# Designing a minibinder against a Rhodoligotrophos MaoC family dehydratase

This site asks a binder to satisfy several kinds of chemistry at once. An exposed β-strand offers backbone hydrogen bonds, nearby leucines offer nonpolar surface, and arginines and lysines spread positive charge around them. The target is a MaoC family dehydratase from Rhodoligotrophos, possibly a single domain of it. All structures and outcomes here are computed, with no affinity measurements behind them.

Target sequence: MSASKEAVLEWVPPFQVGESFSREVVFDAESIRTFARMALDDNPLHHDEDYAKTTRFGGLIASGTQTIGVTTGSVAAFLTGRCSALGLQFNCTLRRAVRAGEAATIFWRIDKITPKASLGGYLLEMTGRLVTSAGQDAVAVKATTLILPPSGLSGPQS

Starting binder: STITMTITPTTTTNKKGLTLPLVRVNIKVILTELILKRYPDYTEEEAEAKLAEELDLDDGEFDDSEFDDSDLDPNDTLTLSEMN

Structure prediction before any mutation:
Amino acid sequence: MSASKEAVLEWVPPFQVGESFSREVVFDAESIRTFARMALDDNPLHHDEDYAKTTRFGGLIASGTQTIGVTTGSVAAFLTGRCSALGLQFNCTLRRAVRAGEAATIFWRIDKITPKASLGGYLLEMTGRLVTSAGQDAVAVKATTLILPPSGLSGPQS
Amino acid sequence: STITMTITPTTTTNKKGLTLPLVRVNIKVILTELILKRYPDYTEEEAEAKLAEELDLDDGEFDDSEFDDSDLDPNDTLTLSEMN
């Protein structure tokens, strides 16, 4: 194989390792029922308060699709307008239930930024957490995202 | 381009032996266009190999070493069936 010039990466991403973001979220009973219905999740833990009260949870709990969805979706808000981004992998653990009426905070942190000059961008490795008001992790996420200059995946408005 | 999303519900076991739901989401997009833009003399096969080298993502166990497990109560944790 003849030697080719290695790609040159001229873009400097607008992020730093250790940079973080947080966002508050509330899981009330109506949002829990609505989300589960939209997700076609008929588990009575997310719908039937009388049933849920008999379980060890003592009431309605948010579906896993909801807690994962709000946690991972918030990463888009962090990146939007600063770069083009493509999520490649999300590993999500559901560490404890989130009960109806609980408030929580989503935290994200950039753990590592790796140049990918052959792709024209950078790989972000990130950790996300959904943390209850009691300070306990309900969801933990490890995410890998490819970031590109703002026009890298789609152009601006034409 | 082609996008393939794989969602794999499974479990992981933490340091205390508790089993927790783990959901893996892998999004595969045809990124060889990005390679060929930078290496226009590559064949499709060479671009795919380069892409695989660049994006060798780990599918191993979830590393939860940074998360505090000291307050996990089995009564608060979820099974896979309770996740949904």
């Amino acid at each position: 194989m003849s030697a080719s010039k290695e790609a040159v990466l001229e873009w400097v991403p607008p992020f730093q390792v250790g940079e973080s973001f947080s966002r508050e979220v509330v899981f009330d009973a109506e949002s829990i029922r609505t989300f589960a219905r939209m997700a076609l999740d008929d588990n009575p833990l997310h719908h039937d308060e009388d049933y849920a009260k008999t379980t060890r949870f003592g009431g309605l709990i948010a579906s896993g699709t909801q807690t994962i969805g709000v946690t991972t979706g918030s990463v888009a808000a962090f990146l939007t307008g600063r770069c083009s981004a493509l999520g490649l992998q999300f590993n999500c653990t559901l560490r404890r239930a989130v009960r109806a009426g609980e408030a929580a905070t989503i935290f994200w942190r950039i753990d590592k930024i790796t140049p990918k000059a052959s792709l024209g961008g950078y790989l972000l490795e990130m950790t996300g957490r959904l943390v209850t008001s009691a300070g306990q992790d309900a969801v933990a996420v490890k995410a890998t995202t490819l970031i590109l200059p703002p026009s890298g995946l789609s152009g601006p408005q034409s | 381009s082609t996008i393939t999303m794989t969602i794999t519900p499974t479990t992981t076991t933490n340091k205390k032996g508790l089993t927790l739901p783990l959901v893996r989401v892998n999004i595969k997009v045809i990124l060889t266009e990005l390679i060929l833009k930078r290496y226009p003399d590559y064949t499709e096969e060479e671009a795919e190999a380069k892409l695989a080298e660049e994006l060798d993502l780990d599918d191993g166990e979830f590393d939860d070493s940074e998360f505090d497990d000291s307050d996990l109560d089995p009564n608060d944790t979820l099974t896979l069936s309770e996740m949904n």

Each variant is built on and compared with the template, the highest-ranking design at that point. Residues belong to the binder unless marked as the target's.

## I30T and E82D

Strand residue I30 has no lasting target contact. Loop residue E82 forms a salt bridge with target R56 and rests against target L45 and F57. The variant outperforms the starting design in silico and becomes the template.

T30 stays uninvolved, while D82 keeps the bridge and the F57 contact. The strand pairing also shifts, with V23 replacing P21 opposite target L94. That shift may explain the gain, but neither replacement can be credited alone.

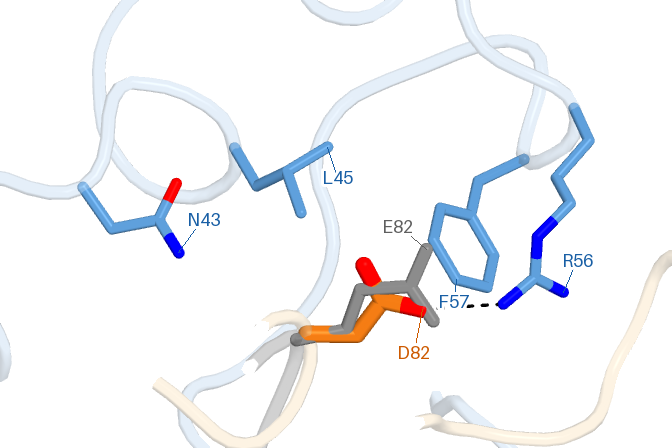
E82D beside target N43, L45, R56 and F57, with the old side chain in gray, the new one in orange and target residues in blue. In every panel, a dashed line is a polar contact in that particular model; the discussion ignores those that don't recur across predictions.

## P40N and T77R

Both positions lie in loops: P40 makes no regular contact, and T77 hydrogen-bonds through its backbone to target R56. This pair ranks far lower.

R77 retains the bond but brings a positive charge close to target R56. Repulsion may contribute, as may a change in loop shape from losing threonine or proline. N40 remains out of contact.

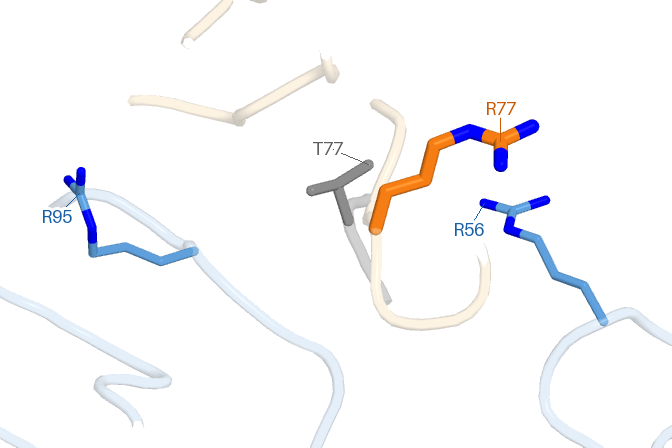
T77R with target R56 and R95.

## F62E and D64R

In the long loop, F62 lies across target N91, T93, A140, V141 and K142, while D64 only grazes target R95. The ranking is essentially unchanged, so the template stays.

E62 hydrogen-bonds to target T93 and still touches K142, while R64 finds no partner. A polar contact may compensate for the lost ring on this partly polar surface.

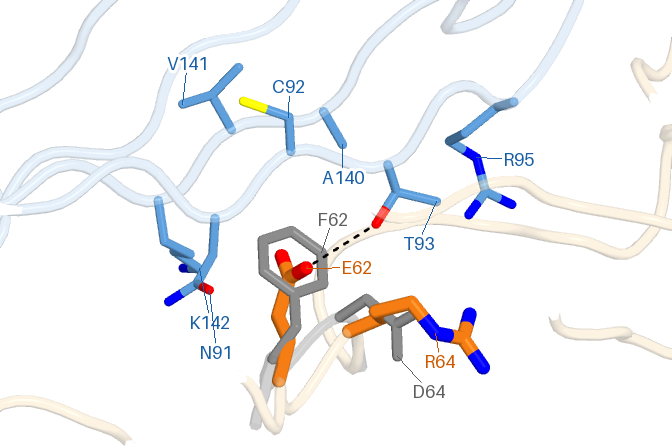
F62E and D64R with target N91, T93, R95, A140, V141 and K142.

## E66A and D82N

These replacements remove loop charges. E66 bridges to target R109 and K142, and D82 bridges to target R56 while touching F57. The modelled interface deteriorates.

A66 loses contact altogether, whereas N82 still hydrogen-bonds to target R56. The likelier cost is leaving the basic patch around target K142 without its glutamate.

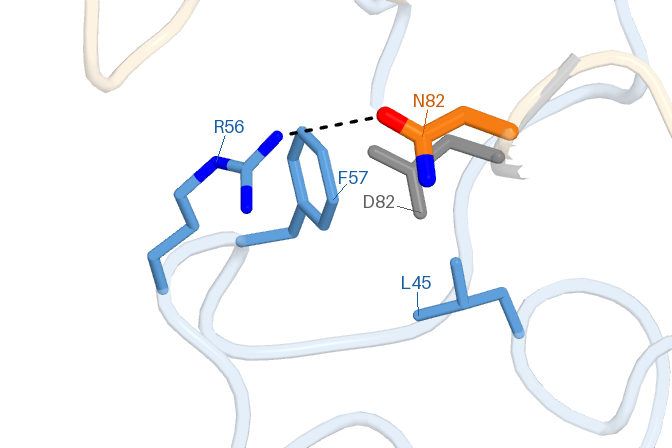
D82N with target L45, R56 and F57.

## V23Y and Y39P

V23 pairs its backbone with target L94 and also leans against it. Y39, just after the first helix, has no persistent contact in this template. The variant underperforms in silico.

Y23 preserves both interactions, and P39 adds none. Since proline restricts the backbone, it may disturb the helix exit, where R38 loses contact with target S118.

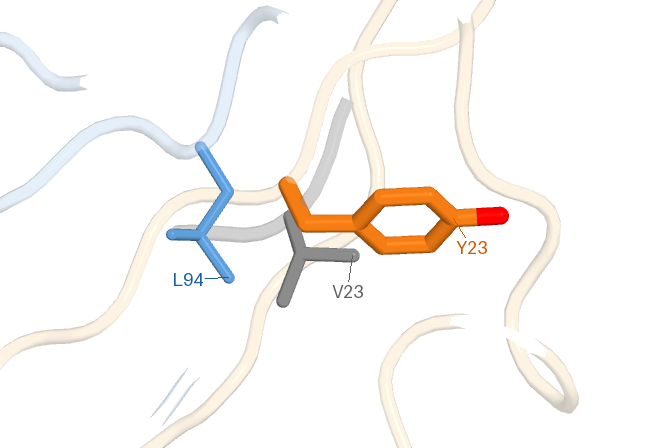
V23Y with target L94.

## V23Y and L78V

V23, the partner of target L94, again becomes tyrosine. Loop residue L78 nestles among target F57, L94, R96 and A97. This time the design ranks level with the template, which is retained.

Y23 keeps the backbone bond, and the smaller V78 reaches only target A97. Both seem tolerated, which points toward Y39P as the liability in the previous variant.

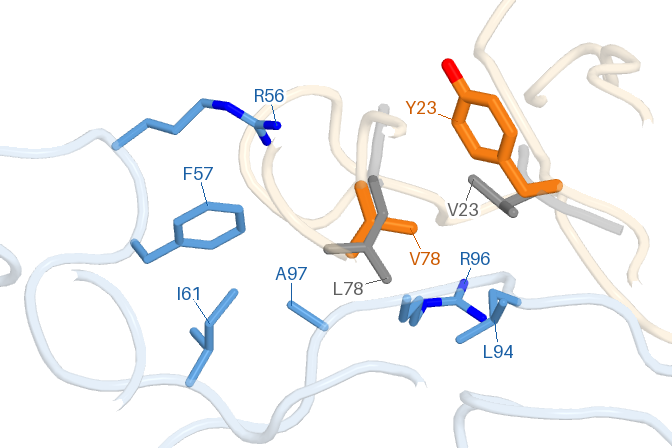
L78V and V23Y with target R56, F57, I61, L94, R96 and A97.

## L22A and E54D

Strand residue L22 covers target T93 and R95. In the second helix, E54 hydrogen-bonds to target S118 and makes a backbone-mediated bond with K116. Shortening both lowers the ranking.

D54 keeps those bonds, but A22 merely brushes the target, and V23 and R24 lose packing too. Lost leucine bulk at this end of the strand is the more plausible cause.

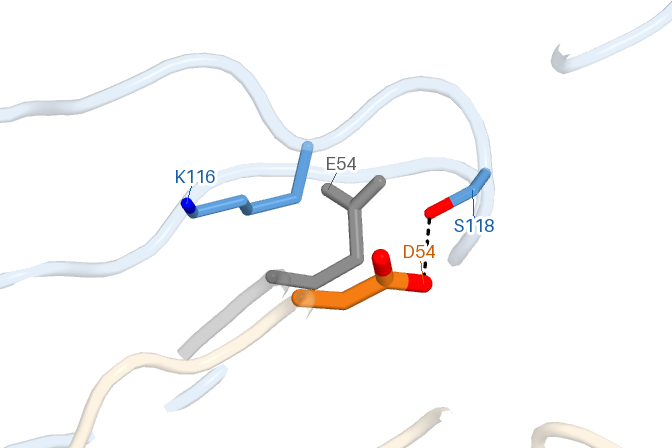
E54D with target K116 and S118.

## D58P and D82S

Loop residue D58 makes a backbone hydrogen bond with target Q89, and D82 contacts target R56 and F57. The ranking holds steady, and neither replacement is kept.

P58 preserves the bond, while S82 touches target F57 without a salt bridge. The charge at 82 therefore looks dispensable, strengthening the case against E66A earlier.

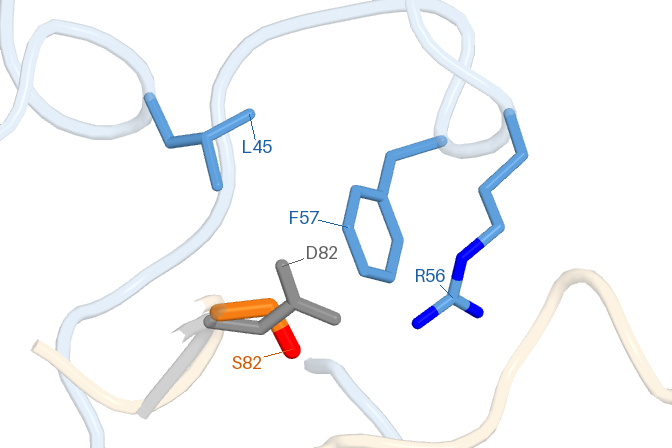
D82S with target L45, R56 and F57.

## F67N and T77W

The loop's F67 sits against target R129, D137 and A140, and T77 has its backbone bond to target R56. Together, the replacements underperform in silico.

N67 moves to target R95, while W77 keeps the bond but gains nothing from its large ring. Either lost aromatic packing or a disturbed loop around 77 could be responsible.

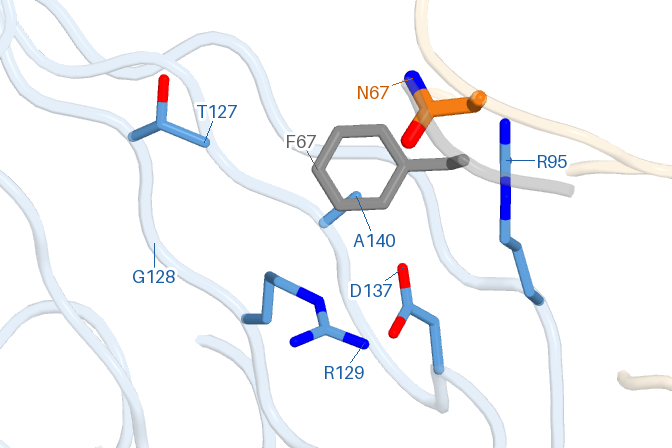
F67N with target R95, T127, G128, R129, D137 and A140.

## L57T and F67N

Just beyond the second helix, L57 touches target Q89 and T144. F67 again starts against target R129, D137 and A140. The result is comparable to the template, which remains in place.

T57 loses contact, while N67 meets target R95 and hydrogen-bonds to D137. Asparagine can apparently serve here, making T77W the stronger suspect in the preceding pair.

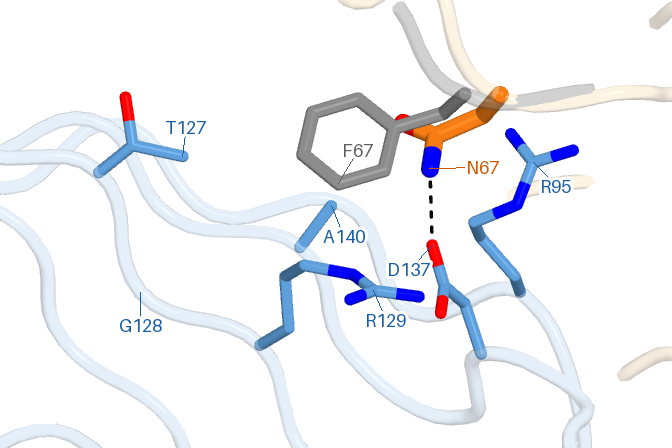
F67N with target R95, T127, G128, R129, D137 and A140.

## D58Q and E61G

D58 provides its backbone bond to target Q89, and nearby E61 only skims target N91. The modelled interface neither improves nor deteriorates, so the template stands.

Q58 loses the bond, and G61 remains marginal. These loop positions seem to contribute little.

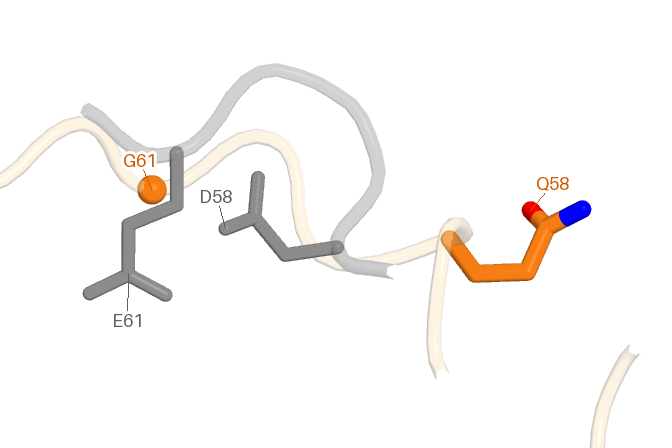
D58Q and E61G, with the old binder laid onto the new pose and no target residue close enough to draw.

## L31D and L34I

L31 ends the strand against target L86, and L34 in the first helix touches target L146. The modelled interface improves, and this variant becomes the template.

D31 still contacts target L86, while I34 now reaches L86, L119 and L146. E54 also gains target L119. Branched isoleucine may fit this leucine cluster more closely, although the aspartate's share cannot be separated.

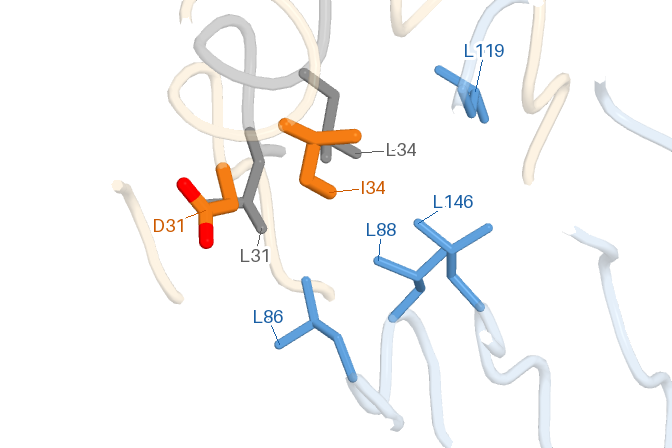
L34I and L31D with target L86, L88, L119 and L146.

## L72F and N84K

Loop residue L72 rests on target R96, and the terminal N84 has a backbone hydrogen bond with target N43. The variant ranks lower.

F72 keeps its contact, and K84 adds a backbone bond with target H46. Elsewhere, E66 loses its bridge to target K142, and backbone bonds to target R56 and R95 disappear. The larger side chains may displace the loop, outweighing the local gain.

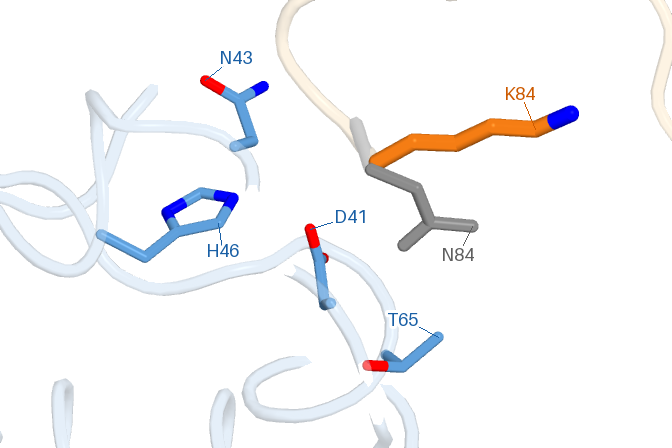
N84K with target D41, N43, H46 and T65.

## I35L and R38N

In the first helix, I35 has only a glancing contact with target L119. R38 touches that leucine and hydrogen-bonds to the backbone of target A117 and S118. The variant ranks higher and takes over as the template.

L35 lightly touches target L86 and L119, and N38 leaves the interface. Meanwhile D31 pairs its backbone with target L86, K50 meets target L119, and L51 meets target L86. The pair may let the helices settle and the strand pairing extend, offsetting the hydrogen bonds lost by R38 and E54.

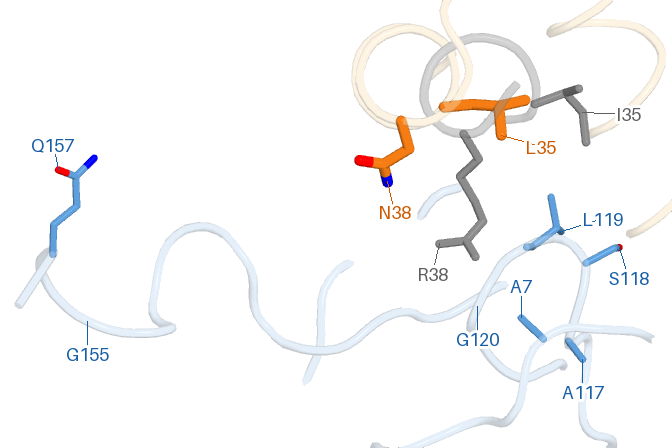
R38N and I35L with target A7, A117, S118, L119, G120, G155 and Q157.

## F62Y and T77D

F62 now lies against target N91 and K142, and T77 still bonds through its backbone to target R56. In silico, this combination underperforms the template.

Y62 adds a hydrogen bond to the target N91 backbone, and D77 forms a salt bridge with target R56. These additions do not explain the decline, though P74 loses its own bond to target R56. With arginine, tryptophan and aspartate all appearing in lower-ranked variants, threonine at 77 may matter for loop shape more than charge does.

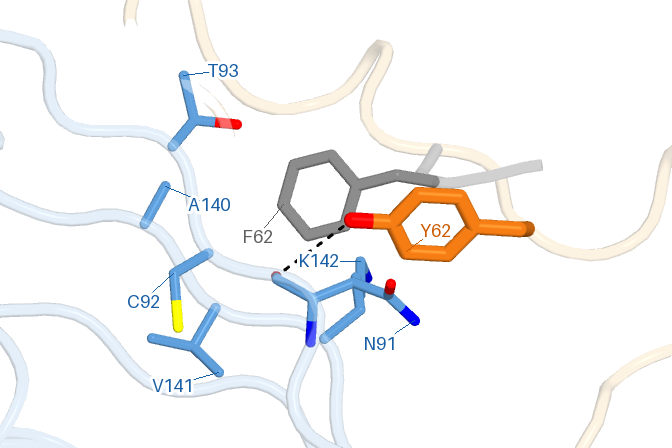
F62Y with target N91, C92, T93, A140, V141 and K142.

## R24Y and D71T

Strand residue R24 touches and hydrogen-bonds to target T93, while loop residue D71 is only fleetingly near target R96. The modelled interface deteriorates.

Y24 switches to target N91, and T71 hydrogen-bonds to target R96. Farther away, L55 loses its backbone bonds with target Q89 and T144, suggesting a shift that loosens the second helix.

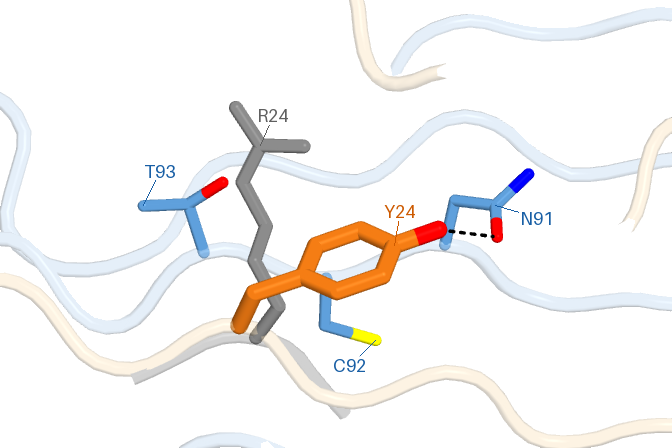
R24Y with target N91, C92 and T93.

## N26T and I27Y

In mid-strand, N26 hydrogen-bonds to target Q89 and N91, and I27 pairs with and lies against target F90. The design ranks below the template.

Y27 keeps those interactions and adds a hydrogen bond to target T72, but T26 bonds only to target N91. L55 and D56 also lose their bonds to target Q89, so disruption of that polar network is a plausible cause.

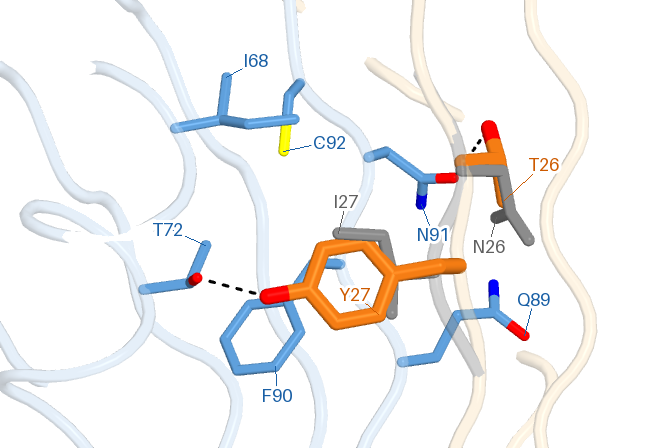
I27Y and N26T with target I68, T72, Q89, F90, N91 and C92.

## What this target wants from a binder

The best design carries I30T, L31D, L34I, I35L, R38N and E82D. It ranks far higher than the start, and its interface is predicted with confidence.

Final binder: STITMTITPTTTTNKKGLTLPLVRVNIKVTDTEILLKNYPDYTEEEAEAKLAEELDLDDGEFDDSEFDDSDLDPNDTLTLSDMN

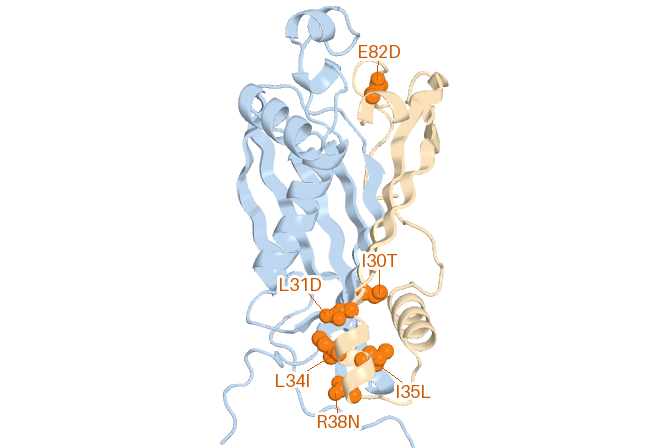
The final complex, with the target in pale blue, the binder in pale orange and side chains that differ from the start as orange spheres.

The predictions favor a continuous strand pairing, with V23, V25, I27, V29 and D31 opposite target L94, C92, F90, L88 and L86. Alongside it, they favor leucine's bulk at 22 and polar side chains at 24 and 26 that reach target T93, Q89 and N91. Aliphatic I34, L51 and L55 suit the target's leucine-rich surface, while position 38 needs no direct contact.

In the long loop, acidic E66 faces target R109, R129 and K142, with D69 and D76 meeting target R95 and R99. Positions 58, 61, 62, 67 and 82 appear more forgiving.

Because the replacements come in pairs, the cautions remain inferences. The predictions favor keeping T77 and E66, avoiding proline at 39, and preserving the hydrogen bonds around target Q89. An added hydrogen bond or salt bridge is no guarantee of a higher ranking, especially when neighboring contacts give way.